Designing a nanobody against adenylate kinase

The target is adenylate kinase from Hyphomicrobiales, possibly just one domain of it.

Target sequence: MRLVLLGAPGAGKGTQADAISKRYCVPHLSTGDILRAEVRSETKLGLAIRSTIDSGKLVPDDVIADVVAQRLLQGDAARGFILDGFPRSVPQARWLDGLLSDDRIDAVVELVVDEAVVLARVINRARLARENATDVRKDDDVETMRVRLEAYKVATLPLSAYYERQGLLHRIDGMMAVDRVTAEIFKAADATMRGRPVDAC

Starting nanobody, numbered sequentially like the target: EVQLVESGGGLVQPGGSLRLSCAASGRTIEAFDTGWFRQAPGQEREFVALIQAGGGGTDYSDSAKGRFTISRDNAKNTVYLQMNSLKPEDTGVYFCAADNFYFEDEVYWGQGTQVTVSS

Computed backbone of the complex, before any changes:
Amino acid sequence: MRLVLLGAPGAGKGTQADAISKRYCVPHLSTGDILRAEVRSETKLGLAIRSTIDSGKLVPDDVIADVVAQRLLQGDAARGFILDGFPRSVPQARWLDGLLSDDRIDAVVELVVDEAVVLARVINRARLARENATDVRKDDDVETMRVRLEAYKVATLPLSAYYERQGLLHRIDGMMAVDRVTAEIFKAADATMRGRPVDAC
Amino acid sequence: EVQLVESGGGLVQPGGSLRLSCAASGRTIEAFDTGWFRQAPGQEREFVALIQAGGGGTDYSDSAKGRFTISRDNAKNTVYLQMNSLKPEDTGVYFCAADNFYFEDEVYWGQGTQVTVSS
């Protein structure tokens, strides 16, 4: 199973990625985690990324693409993966299709959210944290969440259209209870497998 | 380590135009999803426009569509908001915000620039 996971901030993407990883025995590949690990590893590529960041420059798309390609070559990704945070654009999606060639993406799952509901949840959690004298989570800053929701909308519209044209996109209501969201993801992904056995982890 | 400085605000008559600038230092603005938000006295900060990192994807609030245009000049490391057909309802402090999706950095905000639309 080779899956791209799209999800707005506040959609519970991490929880669902864990469930998918366990069901299909594939690694969850977060682009942010891959980039940080590469920088820490002090590989040739990691040192180039660190140098770019230290000089205050943009990490080029071809460098990000190389990091993703190297990660996909590792043995644990040979039978599939869940990509999270990549692609973020149609050019990146086209590059990924070219890289995978015959090992194509099986499904793209988009967790759809109601922006107003997400913001209301952030406001409520921040209030409860203050009332309980606990730290307000980074993700519970309303102003930060406003920016990230708008940024996600801009990125997602053309990317969702790209995958929808290929018949790969499954939009799932991310506002449902967590176990219902998981069930809908498995229903969509299992249909893509068309009765093929899922190996045990 | 990204600093954002807004400029170009001022007093303008209804129907007039202004161009706001968000100049970035410390990092290349192209690496960020960059947006404009505004706040009138006694109101919550509201979305105006956003331009995607690396690409040219844009989004606008309903009130900005057709009147405002967001753009980026990578050579000047600056994001612009061209505001046409200004209305008194557009009055407020305009903030630039930048978010680097890949590194889960904090969102960076400018100090704001005042826009006043009145006769």

All structures and outcomes here are computed rather than measured, with each effect coming from a comparison of predicted interfaces.

The first step makes E106Q and V107H in the nanobody's CDR3. Glu106 only grazes the target's Lys138 and Arg148, while Val107 rests against its helical Thr144 and Val147. Computed binding goes down relative to the starting design, which remains the parent. Gln106 finds no steady partner, and His107 keeps Thr144 but loses Val147, perhaps because a polar ring suits that greasy side chain poorly.

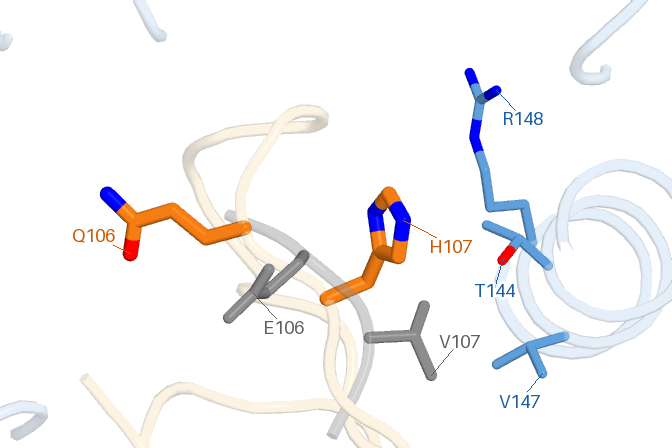
V107H and E106Q beside target Thr144, Val147 and Arg148, with old side chains gray, new ones orange and target residues blue. Only one of the repeated predictions is pictured each time, with dashes for its possible hydrogen bonds; the text goes by what most predictions agree on, which may be fewer bonds.

Next come T28L in CDR1 and F101L in CDR3. Thr28 hydrogen bonds to the backbone of target Gly56, and Phe101 lies against target Arg88. The pair ranks lower and is dropped. Leu28 keeps the backbone-to-backbone bond and touches Lys57, but has no hydroxyl to offer. Leu101 still meets Arg88, adding a backbone hydrogen bond. Losing either the hydroxyl or the aromatic ring could be the cost.

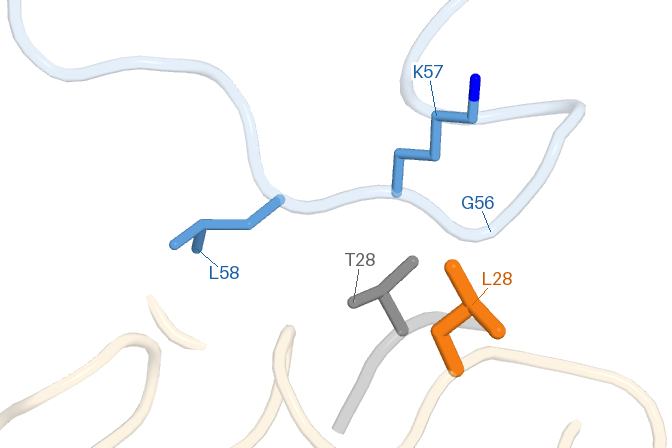
T28L beside target Gly56, Lys57 and Leu58.

V107L, on its own, lengthens the side chain that sits on target Thr144 and Val147. This is expected to help binding, and the variant becomes the parent. Leu107 has the same partners, so it probably just fits them more snugly. Over in CDR1, Glu30 also gains a backbone hydrogen bond to target Gly56 and a contact with Lys57.

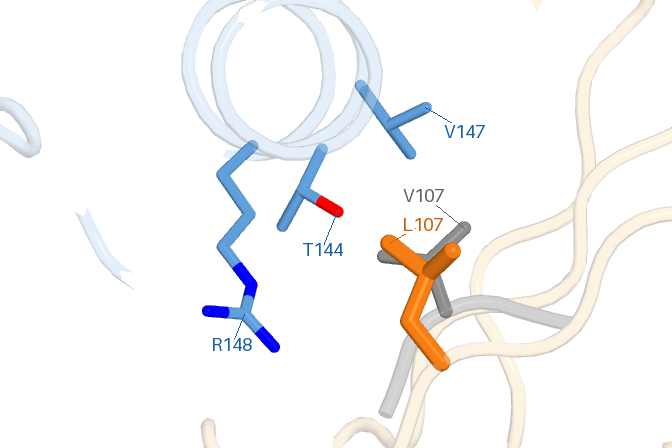
V107L with target Thr144, Val147 and Arg148.

The following step combines G57L in CDR2 with F101Y. Gly57 hardly reaches target Val154. In this parent, Phe101 touches target Leu58 and Arg88 and hydrogen bonds to the latter through its backbone. Computed binding goes up, and both mutations are carried forward. Leu57 now covers Val154 and Pro158, a plausible hydrophobic gain, although the nanobody's Gln52 loses touch with Val154. Tyr101 keeps the contacts phenylalanine had. The step does not separate the two contributions.

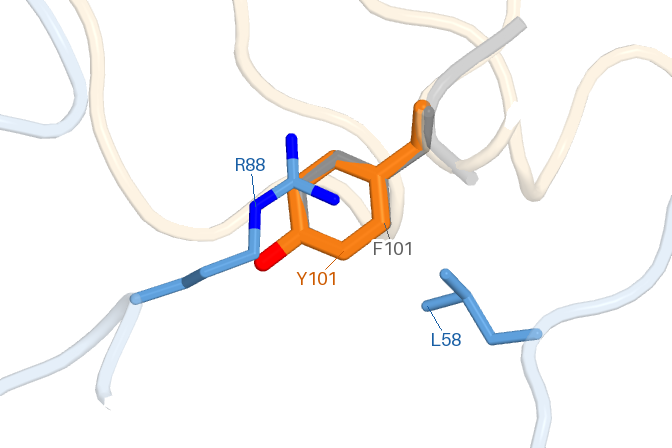
F101Y with target Leu58 and Arg88.

A31G and Y101R are then tried together. Ala31, in CDR1, nestles against target Lys57 and Leu58 and shares a backbone hydrogen bond with Gly56, while Tyr101 spans Leu58 and Arg88. The variant ranks below the parent and is set aside. Gly31 retains the hydrogen bond but loses the packing, and Arg101 puts a positive charge beside Arg88. Both look unfavorable.

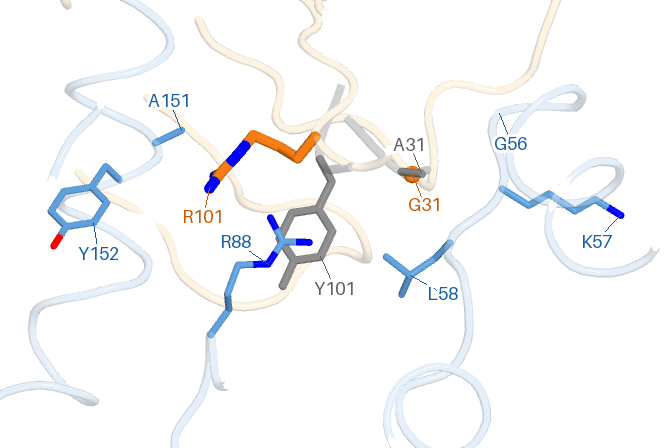
A31G and Y101R amid target Gly56, Lys57, Leu58, Arg88, Ala151 and Tyr152.

Another step pairs D33E in CDR1 with F103N in CDR3. Asp33 touches target Ala151, and Phe103 leans on Arg36 and Ile53. Computed binding drops sharply, so the parent stays. The variant cannot be placed reliably on the target, leaving no new contacts to read. Trading a large hydrophobic ring for a small amide may be responsible, but so may the longer acid.

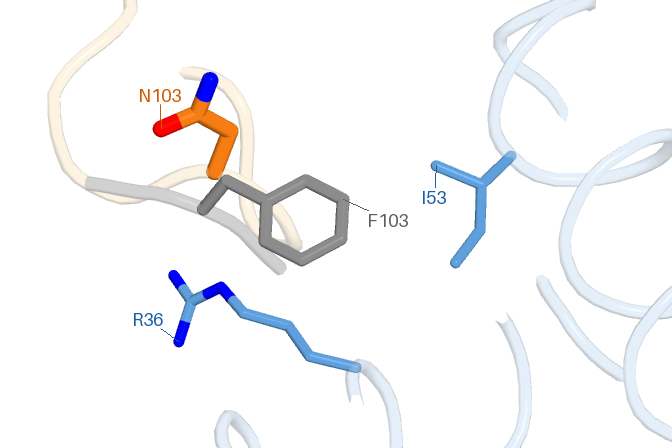
F103N laid onto the parent's pose, near target Arg36 and Ile53.

Y101S and F103W change the CDR3 rings that meet target Leu58 and Arg88, and Arg36 and Ile53, respectively. Together they are expected to hurt binding badly, and neither is kept. Ser101 makes no lasting contact, and Trp103 meets Leu35 in place of the old partners. CDR1 loses contacts too, suggesting that the changed ring sizes unsettle more than their own sites.

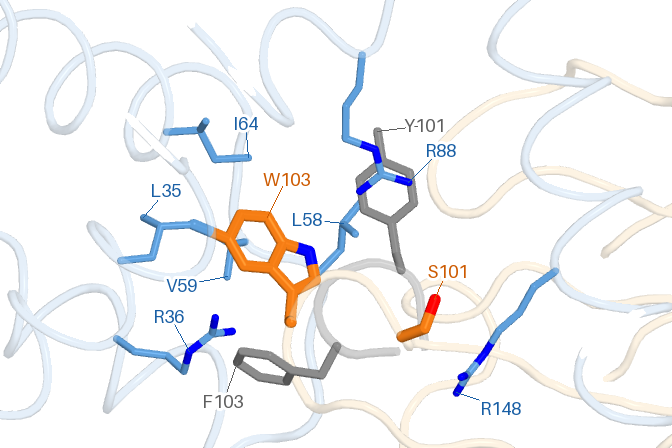
Y101S and F103W among target Leu35, Arg36, Leu58, Val59, Ile64, Arg88 and Arg148.

D105L replaces a CDR3 acid that only brushes target Lys138 and Arg148. This single mutation ranks far lower and is discarded. Leu105 is just as loosely engaged, so direct contacts explain little. Elsewhere, Tyr101 loses target Leu58, and Glu104 loses its backbone hydrogen bond to Arg148. The aspartate may support the loop's shape or complement the positive charges nearby.

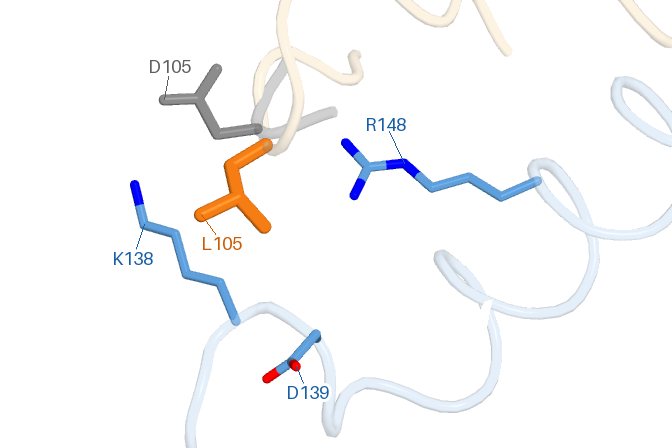
D105L near target Lys138, Asp139 and Arg148.

The next mutations are L50F in CDR2 and Y102I in CDR3. Leu50 sits on the target helix at Glu150, Ala151 and Val154. Tyr102 touches target Leu35, Ile53, Leu58 and Val59, and hydrogen bonds to the Val59 backbone. Computed binding falls steeply, leaving the parent in place. Phe50 keeps leucine's partners, but Ile102 holds only Leu35, and CDR1 loses hydrogen bonds to target Asp54, Ser55 and Gly56. The missing tyrosine is the likelier cause, though it is not isolated.

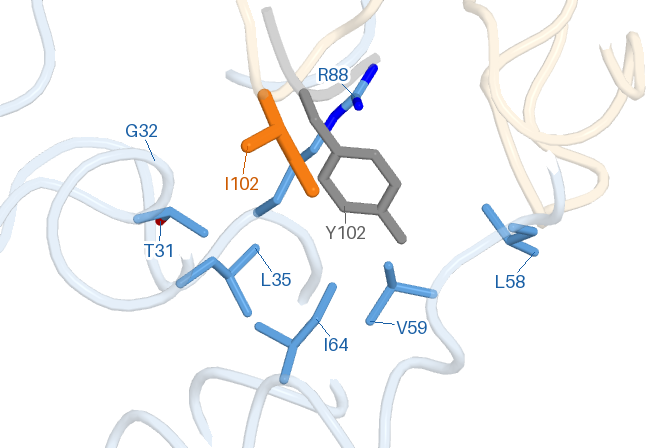
Y102I with target Thr31, Gly32, Leu35, Leu58, Val59, Ile64 and Arg88.

L50E, alone, puts an acid where leucine meets target Glu150, Ala151 and Val154. A large loss of binding is predicted, and leucine stays. Glu50 no longer reaches Val154, and Tyr102 slips off target Ile53. The site probably wants a nonpolar side chain, and a negative charge beside Glu150 may add repulsion.

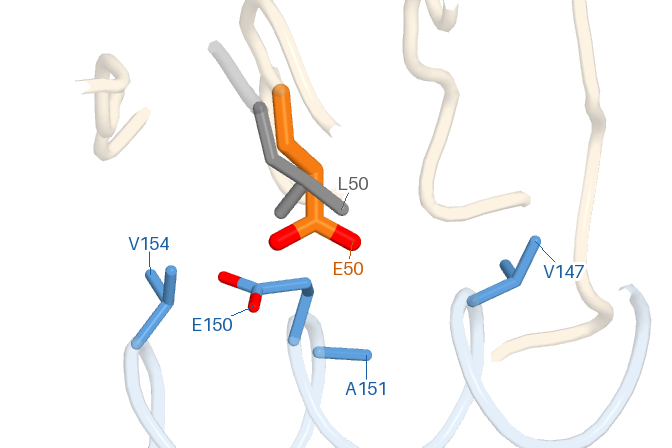
L50E with target Val147, Glu150, Ala151 and Val154.

A31I and L107E follow. Ala31 lies against the target's Gly56 to Leu58 loop, and Leu107 covers Thr144 and Val147. This variant ranks lower and is not adopted. Ile31 reaches Ile53 but gives up Leu58. Glu107 forms salt bridges with Lys138 and Arg148 but leaves Val147, while the nanobody's Asp99 loses its own bridge to Arg148. The new charge pairs apparently do not make up for what is displaced.

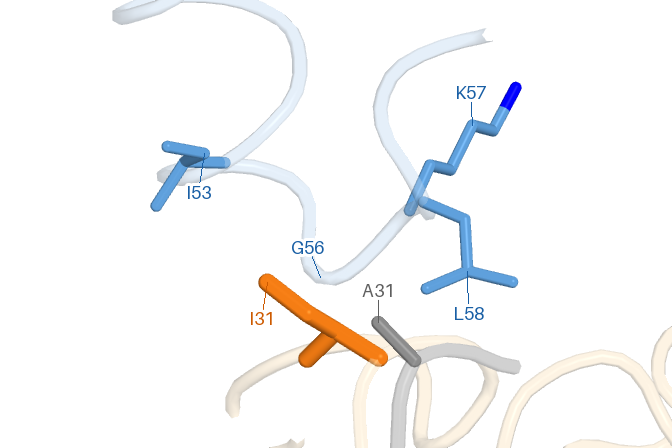
A31I with target Ile53, Gly56, Lys57 and Leu58.

Two conservative mutations come next, Y101F and L107I. Tyr101 contacts target Leu58 and Arg88, and Leu107 contacts Thr144 and Val147. Computed binding goes down, so the parent is unchanged. Phe101 holds Arg88 but not Leu58, although phenylalanine reached both in an earlier parent. Ile107 keeps the same partners. The contacts offer no clear explanation, and either the hydroxyl or leucine's shape may matter.

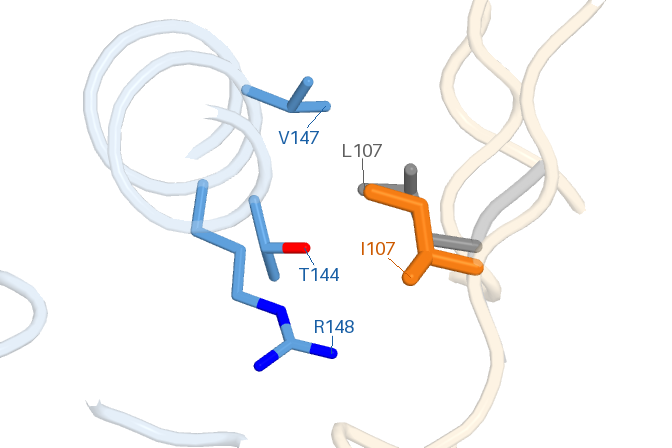
L107I with target Thr144, Val147 and Arg148.

L50V and L57N alter the CDR2 leucines that share target Val154, with Leu50 also touching Glu150 and Ala151, and Leu57 touching Pro158. The result ranks well below the parent and is dropped. Val50 loses Ala151, while Asn57 leaves Pro158 and only skims Val154. Less hydrophobic cover on this helix is the likely reason.

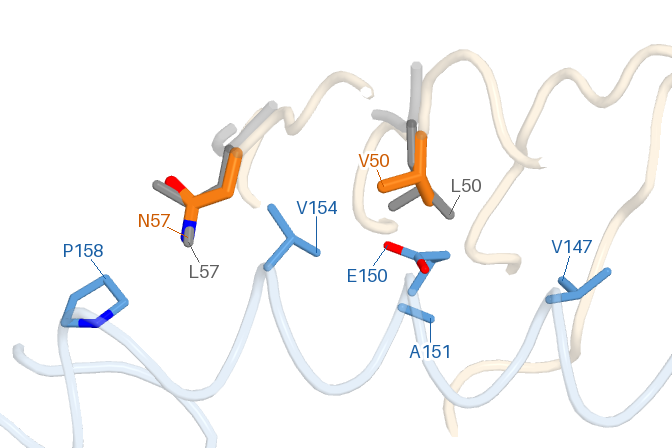
L50V and L57N along target Val147, Glu150, Ala151, Val154 and Pro158.

Then come T28S and D99L. Thr28 now touches target Gly56 and shares a backbone hydrogen bond with Ser55, and Asp99 in CDR3 forms a salt bridge with Arg148. The combination is expected to help binding and becomes the parent. Ser28 keeps threonine's contacts and adds Lys57. Leu99 trades the salt bridge for packing against Val147 and Arg148, whose long aliphatic stem can suit a hydrophobic neighbor. Either mutation, or both, could supply the gain.

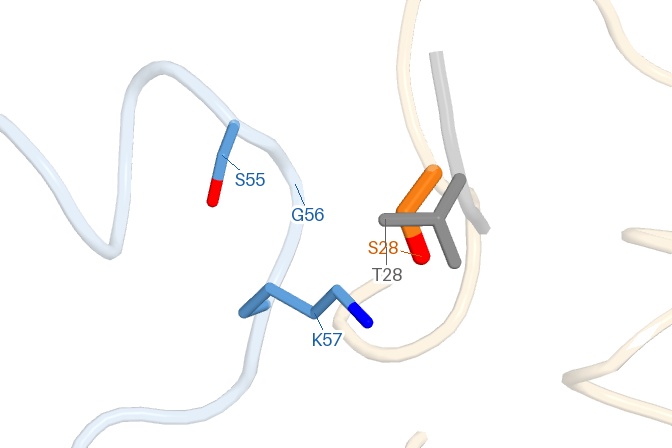
T28S beside target Ser55, Gly56 and Lys57.

Y102F and D105S are made on this new parent. Tyr102 sits among target Leu35, Ile53, Leu58 and Val59, hydrogen bonded to the Val59 backbone. Asp105 here forms a salt bridge with Arg36 and touches Lys138. Computed binding plunges, and the variant is not kept. No dependable placement on the target emerges. Removing the hydroxyl and the charge together may cost important polar anchors, though their shares are unknown.

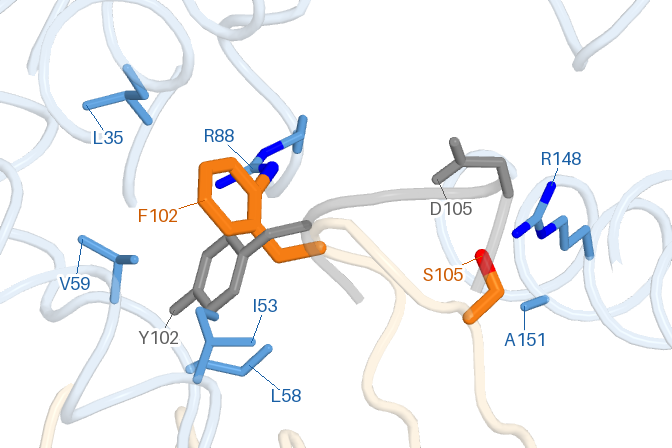
Y102F and D105S with target Leu35, Ile53, Leu58, Val59, Arg88, Arg148 and Ala151.

The best design overall carries T28S, G57L, D99L, F101Y and V107L. It ranks far higher than the starting nanobody, and its interface is predicted with confidence.

Final sequence: EVQLVESGGGLVQPGGSLRLSCAASGRSIEAFDTGWFRQAPGQEREFVALIQAGGGLTDYSDSAKGRFTISRDNAKNTVYLQMNSLKPEDTGVYFCAALNYYFEDELYWGQGTQVTVSS

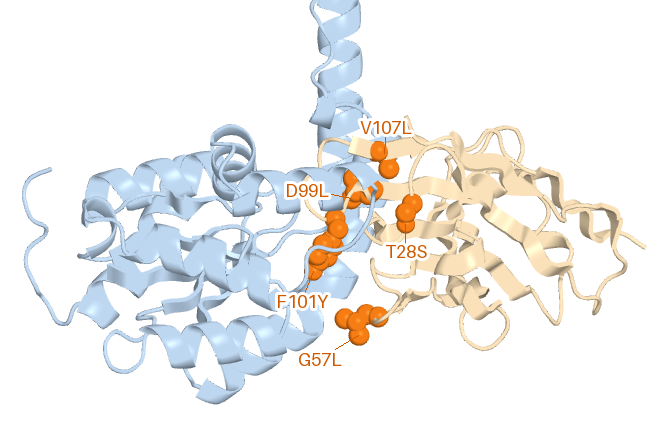
The whole final complex, with the target pale blue, the nanobody pale orange and side chains that differ from the start as orange spheres.

The predictions favor hydrophobic cover along the target's helical stretch from Thr144 to Pro158, supplied by nanobody leucines at 50, 57, 99 and 107. Support is most direct at 50 and 107, which were each changed alone. Framework residues Phe37, Phe47 and Trp109 extend that cover, and Glu44 pairs with target Arg146, though none was varied.

Elsewhere, the favored design has aromatic rings in CDR3: Tyr101 against target Leu58 and Arg88, Tyr102 between Leu35 and the Val59 backbone, and Phe103 against Arg36 and Ile53. Small CDR1 residues, Ser28 and Ala31, accompany backbone hydrogen bonds to target Ser55 and Gly56. Asp105 is worth keeping near the target's basic residues, even when its contacts look slight.

The predictions argue against an acid at 50 or a leucine at 105. Less directly, since the mutations came in pairs, they discourage polar side chains at 57 and 107, a positive charge facing target Arg88, and the loss of the CDR3 rings.